Q: What surface of the target does the antibody cover?

A: Mostly loops, with a little helix and strand, on an RNA-binding S4 domain-containing protein from Thermodesulfobacteriota. The structures and outcomes here all come from computer models assessed at the interface, and none is measured.

Q: The target sequence is MTEQAVRSAVIHTPFIELDKLLKRENLAATGGEAGLLIAAGLVRVNGEIERRKRRKLYPGDRVATGEKRLEVVTVLQE

The starting Fv is VH: QVQLQQSGPELEKPGASVKISCKASGYTFTSYDMNWVKQSHGKSLEWIGLILPPDGKTSYNQKFRGKATLTVDKSSSTAYMDLLSLTSEDSAVYFCARMSLFETYFDYWGSGTPVTVSS VL: DIELTQSPAIMSASPGEKVTMTCSASSSVDTIHWYQQKSGTSPKRWIYDTSNLASGVPGRFSGSGSGNSYSLTISSVEAEDDATYYCQQFGDGPITFGSGTKVEIK

Backbone model:
Amino acid sequence: MTEQAVRSAVIHTPFIELDKLLKRENLAATGGEAGLLIAAGLVRVNGEIERRKRRKLYPGDRVATGEKRLEVVTVLQE
Amino acid sequence: QVQLQQSGPELEKPGASVKISCKASGYTFTSYDMNWVKQSHGKSLEWIGLILPPDGKTSYNQKFRGKATLTVDKSSSTAYMDLLSLTSEDSAVYFCARMSLFETYFDYWGSGTPVTVSS
Amino acid sequence: DIELTQSPAIMSASPGEKVTMTCSASSSVDTIHWYQQKSGTSPKRWIYDTSNLASGVPGRFSGSGSGNSYSLTISSVEAEDDATYYCQQFGDGPITFGSGTKVEIK
């Protein structure tokens, strides 16, 4: 049995919108495709289906789609 | 009616600390992020940071790290900002402002708390 | 950080005139929001997502733009429009605001 590893998605903003994260992390080829996946209920945020593409994701939030798992993390700024 | 009622004006000496409050009413406190904004000289607006009331997670503008500390008390629906090691450059009006989890604009702003740091 | 440059910094207008102010972003952003602030008061949401008027905003206001360049237009100014208008973005780095456009109604 192999659990899917959680990949870190690093952000330089206070938050990132869900559709933009999916595109940036190559889980969707375009913002339009990301929006379709989200609207179809194929994306979970913190274990719950998220259907709103503008959902803000903050450091510590987890995103799941298919077998892919992401955790949003921030870059420490000095 | 959504209201963000802030604590009153502060007059402090350099080197002191101050704690500003923002009491929320008319909405579910844990369903919005809470932001703080500095307005210097009645003009410049600067975003200080935000806090998520459910778990207290914060994100700071790098400019204000070490200057501002954000906290919340969920039981009283109140957000707080501590300003540390005050200097004259900290003299400003400080606003709390909320933002929904699905929008990127501040839909309601607090009444503002003037802070004056004198020599 | 994304810098928002508002122009003009100050403008005067007579009632009934059309005014337009701009907000230029140092990098392309997806949207801009606008706030109205009257002297001695808190900012108020005014225009969100570039062109949507907040509740209670008179229809004489409009917003437009894309990419690096956005504007707020008042088709026929009224005395109550005397205020400072700020734009805001969130597209990269910290949330930032423009320096404001002060509209003075004569």

How are residues named?

A: HC is the heavy chain and LC the light, each numbered sequentially. Every mutant is made from, and compared with, the template, the best design so far.

Q: What does HC Leu52→Phe do?

A: This CDR-H2 leucine rests against target Tyr58. The mutant is predicted to bind worse, and no reliable pose emerges. The ring may be too bulky here.

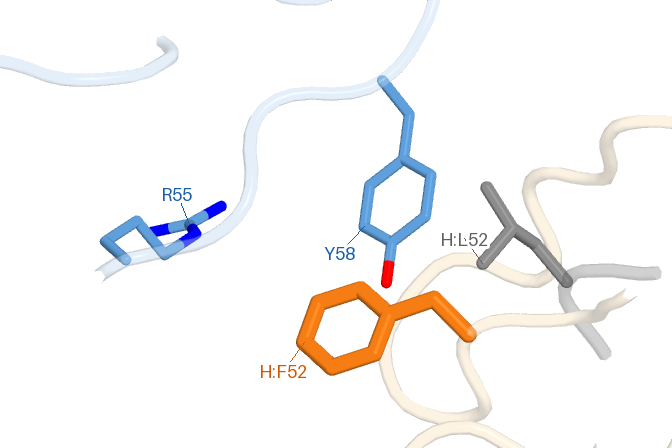
HC Leu52→Phe near target Arg55 and Tyr58, with the old side chain gray, the new one orange and target residues blue. Only one of the repeated predictions is pictured each time, with dashes for its possible hydrogen bonds; the discussion ignores those that don't recur across predictions.

Q: And LC Ile95→Trp?

A: The isoleucine, in CDR-L3, just grazes target Phe15. Tryptophan is disfavored by the calculation and leaves the binding mode uncertain, possibly through crowding.

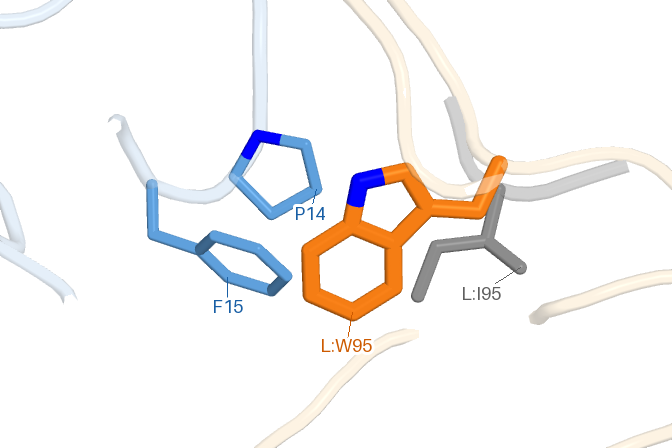
LC Ile95→Trp, overlaid on the template's pose, with target Pro14 and Phe15.

Q: What about LC Ile95→Thr?

A: Replacing the same light touch on target Phe15 with threonine is computed to be unfavorable, again without a dependable pose. Isoleucine's size and nonpolar character may both matter.

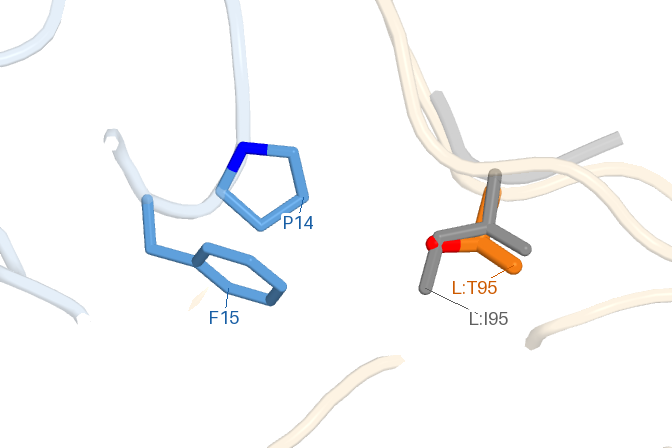
LC Ile95→Thr with target Pro14 and Phe15.

Q: How does HC Ser100→Gln fare?

A: This CDR-H3 serine hydrogen-bonds to target Lys56 through its backbone. The mutant is predicted to bind worse and cannot be placed with confidence. The contacts don't explain this, since glutamine has the same backbone.

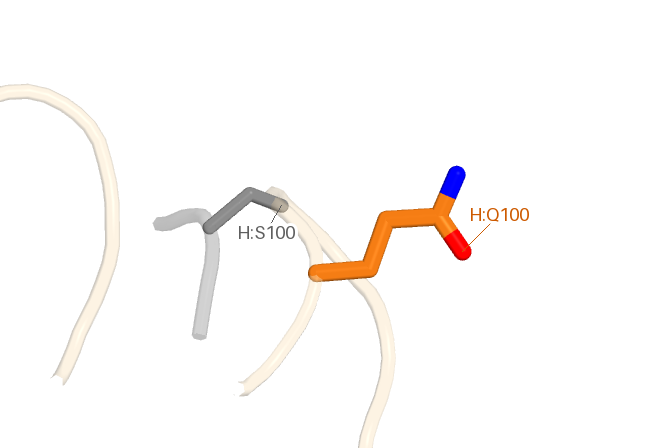
HC Ser100→Gln, with no target residue close enough to draw.

Q: And HC Lys57→Arg?

A: The lysine, in CDR-H2, hydrogen-bonds to the backbone of target Pro59. Arginine is strongly favored by the calculation and enters the template. It keeps that bond and adds a salt bridge to target Asp61, probably because its broad guanidinium group can reach both partners.

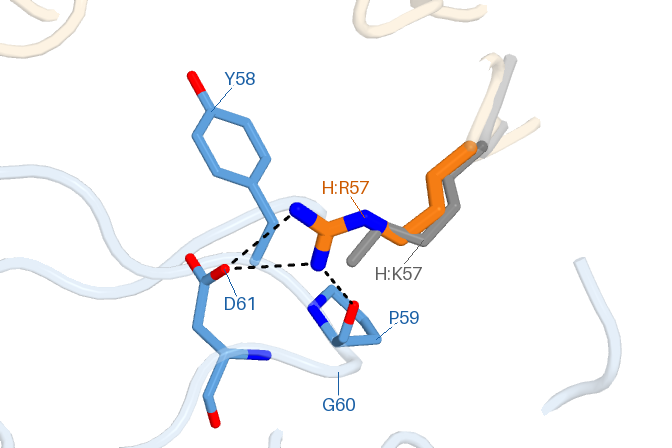
HC Lys57→Arg with target Tyr58, Pro59, Gly60 and Asp61.

Q: What of HC Leu50→Ile together with HC Ser59→Asp?

A: Both lie in CDR-H2, where Leu50 packs against target Phe15 and Tyr58, and Ser59 brushes target Pro14 and Glu78. The pair is predicted to bind much worse. Ile50 only skims target Pro14 and Tyr58, and Asp59 target Thr13 and Pro14. Despite some new packing elsewhere, HC Asp33 and Leu101 lose their bonds to target Lys56. The interface seems to shift, though neither mutation can be blamed alone.

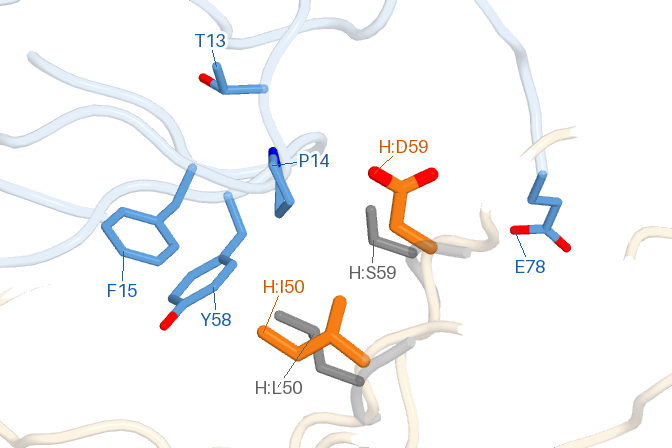
HC Leu50→Ile and Ser59→Asp with target Thr13, Pro14, Phe15, Tyr58 and Glu78.

Q: What happens with HC Leu101→Tyr?

A: This CDR-H3 leucine lies against target Tyr58 and forms a backbone-to-backbone hydrogen bond with target Lys56. The mutation is computed to be favorable and is carried forward. Both contacts persist, so the gain may come from a ring fitting Tyr58 better.

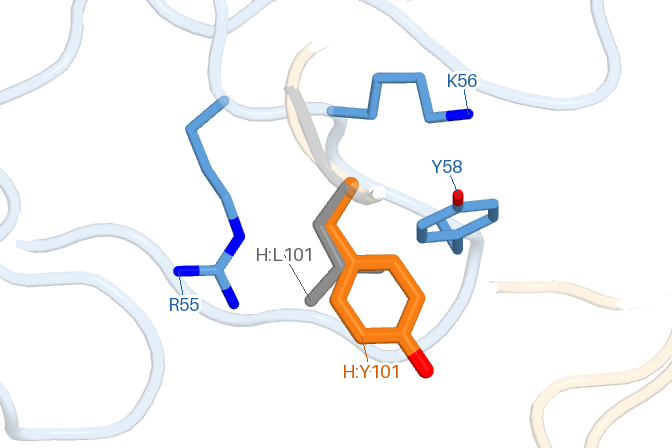
HC Leu101→Tyr with target Arg55, Lys56 and Tyr58.

Q: And next door, HC Phe102→Gln?

A: The phenylalanine packs against target Arg52 and Arg55. The calculation disfavors glutamine, which retains only Arg52. An aromatic face likely suits these flat, positively charged groups better.

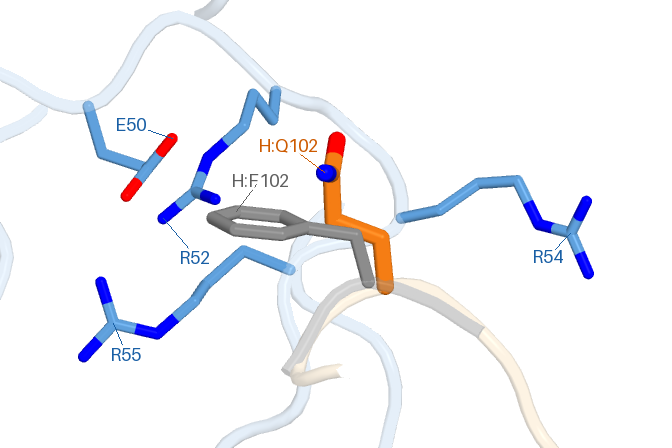
HC Phe102→Gln with target Glu50, Arg52, Arg54 and Arg55.

Q: What does HC Leu50→Val do?

A: Leu50 spans target Phe15 and Tyr58. With valine, predicted binding is far worse. Tyr58 stays in contact but Phe15 does not, LC Gly93 loses its backbone bond to target His12, and LC Asp30 comes near the like charge of target Glu17. As with isoleucine, branching close to the backbone seems to deny the reach to Phe15.

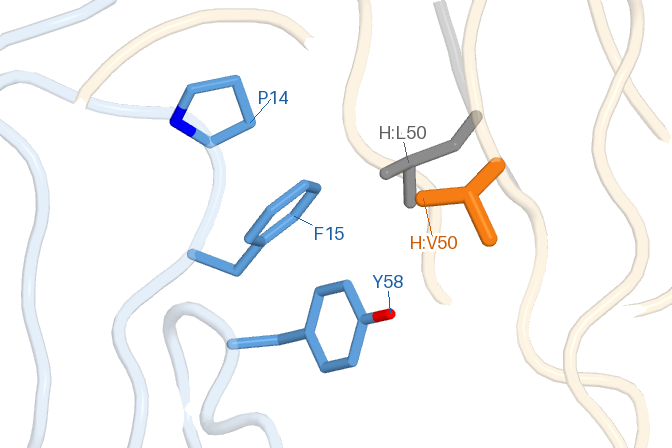
HC Leu50→Val with target Pro14, Phe15 and Tyr58.

Q: And HC Phe102→Met?

A: This again replaces the ring lying on target Arg52 and Arg55, and it is computed to be unfavorable. Methionine touches both arginines, which suggests that contact alone cannot stand in for a ring.

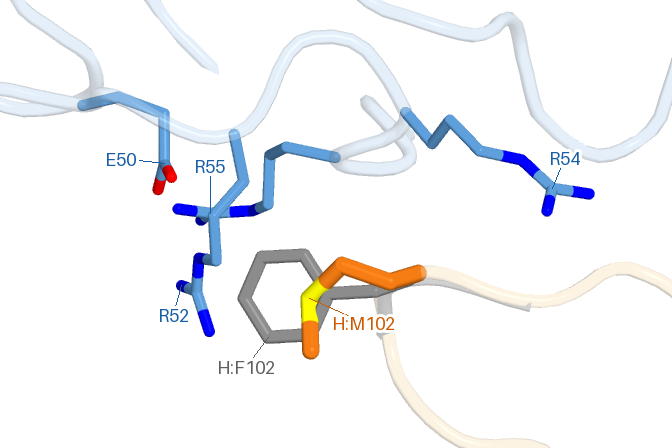
HC Phe102→Met with target Glu50, Arg52, Arg54 and Arg55.

Q: How about HC Phe102→Tyr with LC Phe90→Thr?

A: HC Phe102 meets those same arginines, while LC Phe90, in CDR-L3, sits against target Phe15. This mutant is predicted to bind better and becomes the template. Tyr102 keeps both arginines and adds packing and a hydrogen bond to target Glu50, while Thr90 still contacts Phe15. The new bond is a plausible cause, but the two mutations cannot be separated.

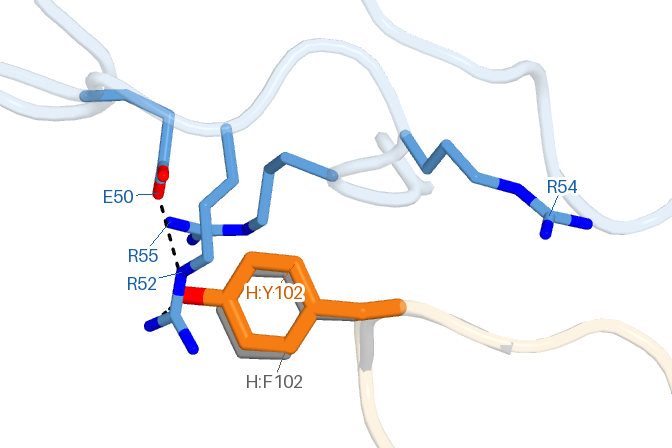
HC Phe102→Tyr with target Glu50, Arg52, Arg54 and Arg55.

Q: What about HC Asp33→Tyr?

A: This CDR-H1 aspartate forms a salt bridge with target Lys56, and both hydrogen-bonds to and packs against target Tyr58. The calculation heavily disfavors tyrosine and gives no trustworthy pose. A bulky neutral ring presumably cannot replace a compact charge that serves both residues.

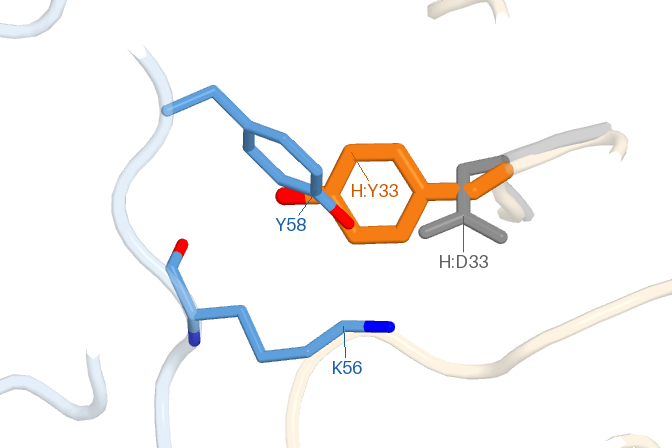
HC Asp33→Tyr, overlaid on the template's pose, with target Lys56 and Tyr58.

Q: And HC Leu52→Ser?

A: Leu52 still leans on target Tyr58. Serine is predicted to bind much worse, with the pose unresolved. Taken with phenylalanine, this suggests a need for a medium-sized nonpolar side chain.

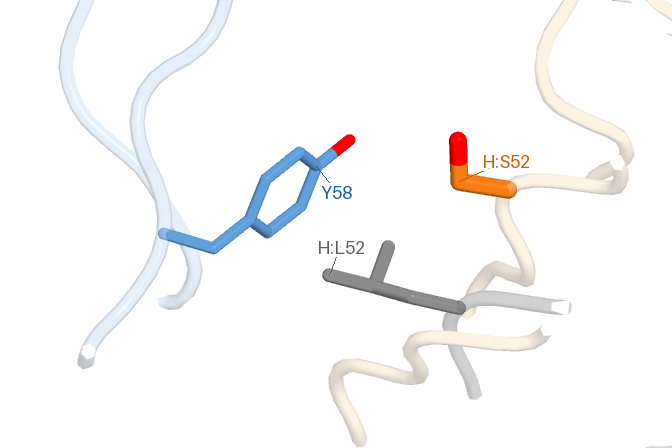
HC Leu52→Ser with target Tyr58.

Q: What of HC Ser59→Phe with HC Tyr101→Trp?

A: Ser59 contacts target Pro14, while Tyr101 packs on target Tyr58 and bonds to the backbone of target Lys56. The combination is computed to be unfavorable. Phe59 trades Pro14 for target Tyr58, Pro59 and Glu78, Trp101 keeps the tyrosine's contacts, and HC Thr104 gains target Glu17. Two larger rings may crowd Tyr58, but either mutation could be responsible.

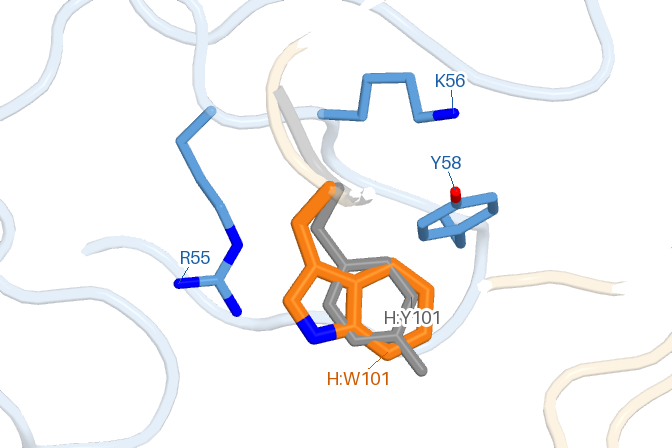
HC Tyr101→Trp with target Arg55, Lys56 and Tyr58.

Q: How does HC Tyr102→Trp fare?

A: The tyrosine hydrogen-bonds to target Glu50 and packs against it, Arg52 and Arg55. Tryptophan is disfavored by the calculation. It lies against target Arg52 and Arg54 instead, losing Glu50 and Arg55, so the ring's shape appears to matter too.

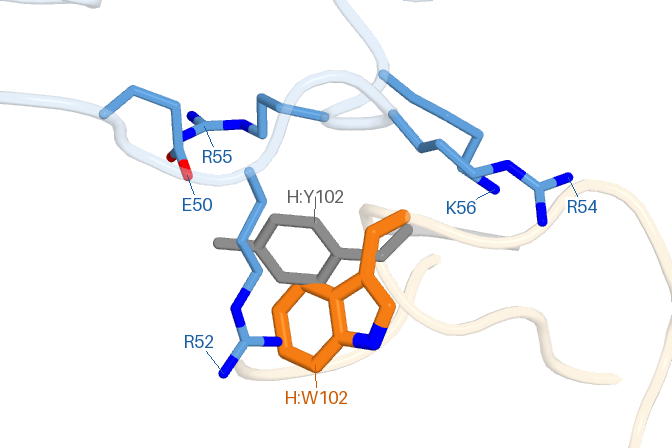
HC Tyr102→Trp with target Glu50, Arg52, Arg54, Arg55 and Lys56.

Q: And HC Tyr102→Met?

A: Tyr102 links target Glu50 with the two arginines, and methionine in its place is predicted to bind worse. It keeps target Arg52 and Arg55 and gains a backbone hydrogen bond to target Arg54, which apparently cannot make up for losing the ring and Glu50.

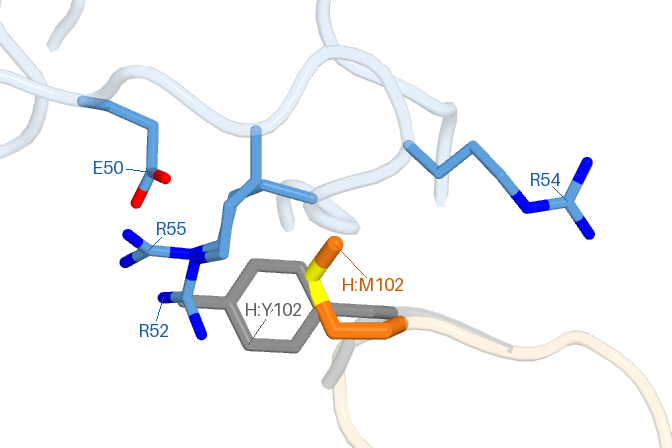
HC Tyr102→Met with target Glu50, Arg52, Arg54 and Arg55.

Q: Which design comes out best?

A: The one carrying HC Lys57→Arg, Leu101→Tyr and Phe102→Tyr with LC Phe90→Thr. Its interface is modelled with confidence, and it is predicted to bind far better than the start.

Its sequence is VH: QVQLQQSGPELEKPGASVKISCKASGYTFTSYDMNWVKQSHGKSLEWIGLILPPDGRTSYNQKFRGKATLTVDKSSSTAYMDLLSLTSEDSAVYFCARMSYYETYFDYWGSGTPVTVSS VL: DIELTQSPAIMSASPGEKVTMTCSASSSVDTIHWYQQKSGTSPKRWIYDTSNLASGVPGRFSGSGSGNSYSLTISSVEAEDDATYYCQQTGDGPITFGSGTKVEIK

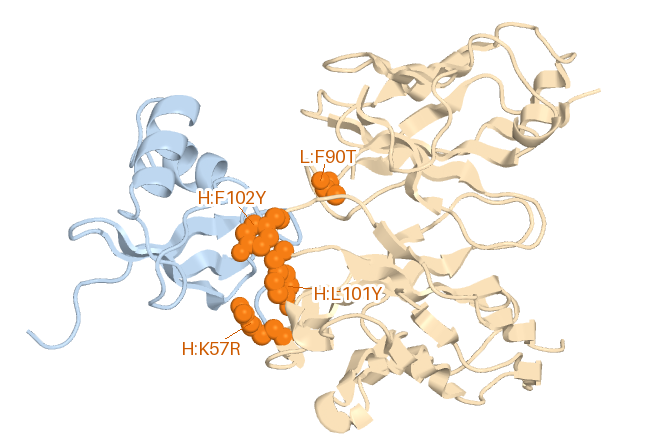
The final complex, with the target pale blue, the binder pale orange and the changed side chains as orange spheres.

Q: What does this target want from a binder?

A: The predictions favor a close fit around target Lys56, Tyr58 and Phe15: aspartate at HC 33, leucines at HC 50 and 52, tyrosine at HC 101, and CDR-H3 backbone bonds to Lys56. They favor arginine at HC 57 to join target Pro59 and Asp61, and a six-membered ring at HC 102 against target Arg52 and Arg55, probably tyrosine to reach Glu50. The final model also pairs LC Asp30 with target Lys20, and LC Asp49 and HC Glu103 with target Arg54, though these positions are untested.

The predictions argue against losing the charge at HC 33, shortening HC 50, resizing HC 52 or LC 95, and putting glutamine at HC 100 or a flexible chain or tryptophan at HC 102. Serine remains the cautious choice at HC 59, whose replacements appear only in disfavored pairs.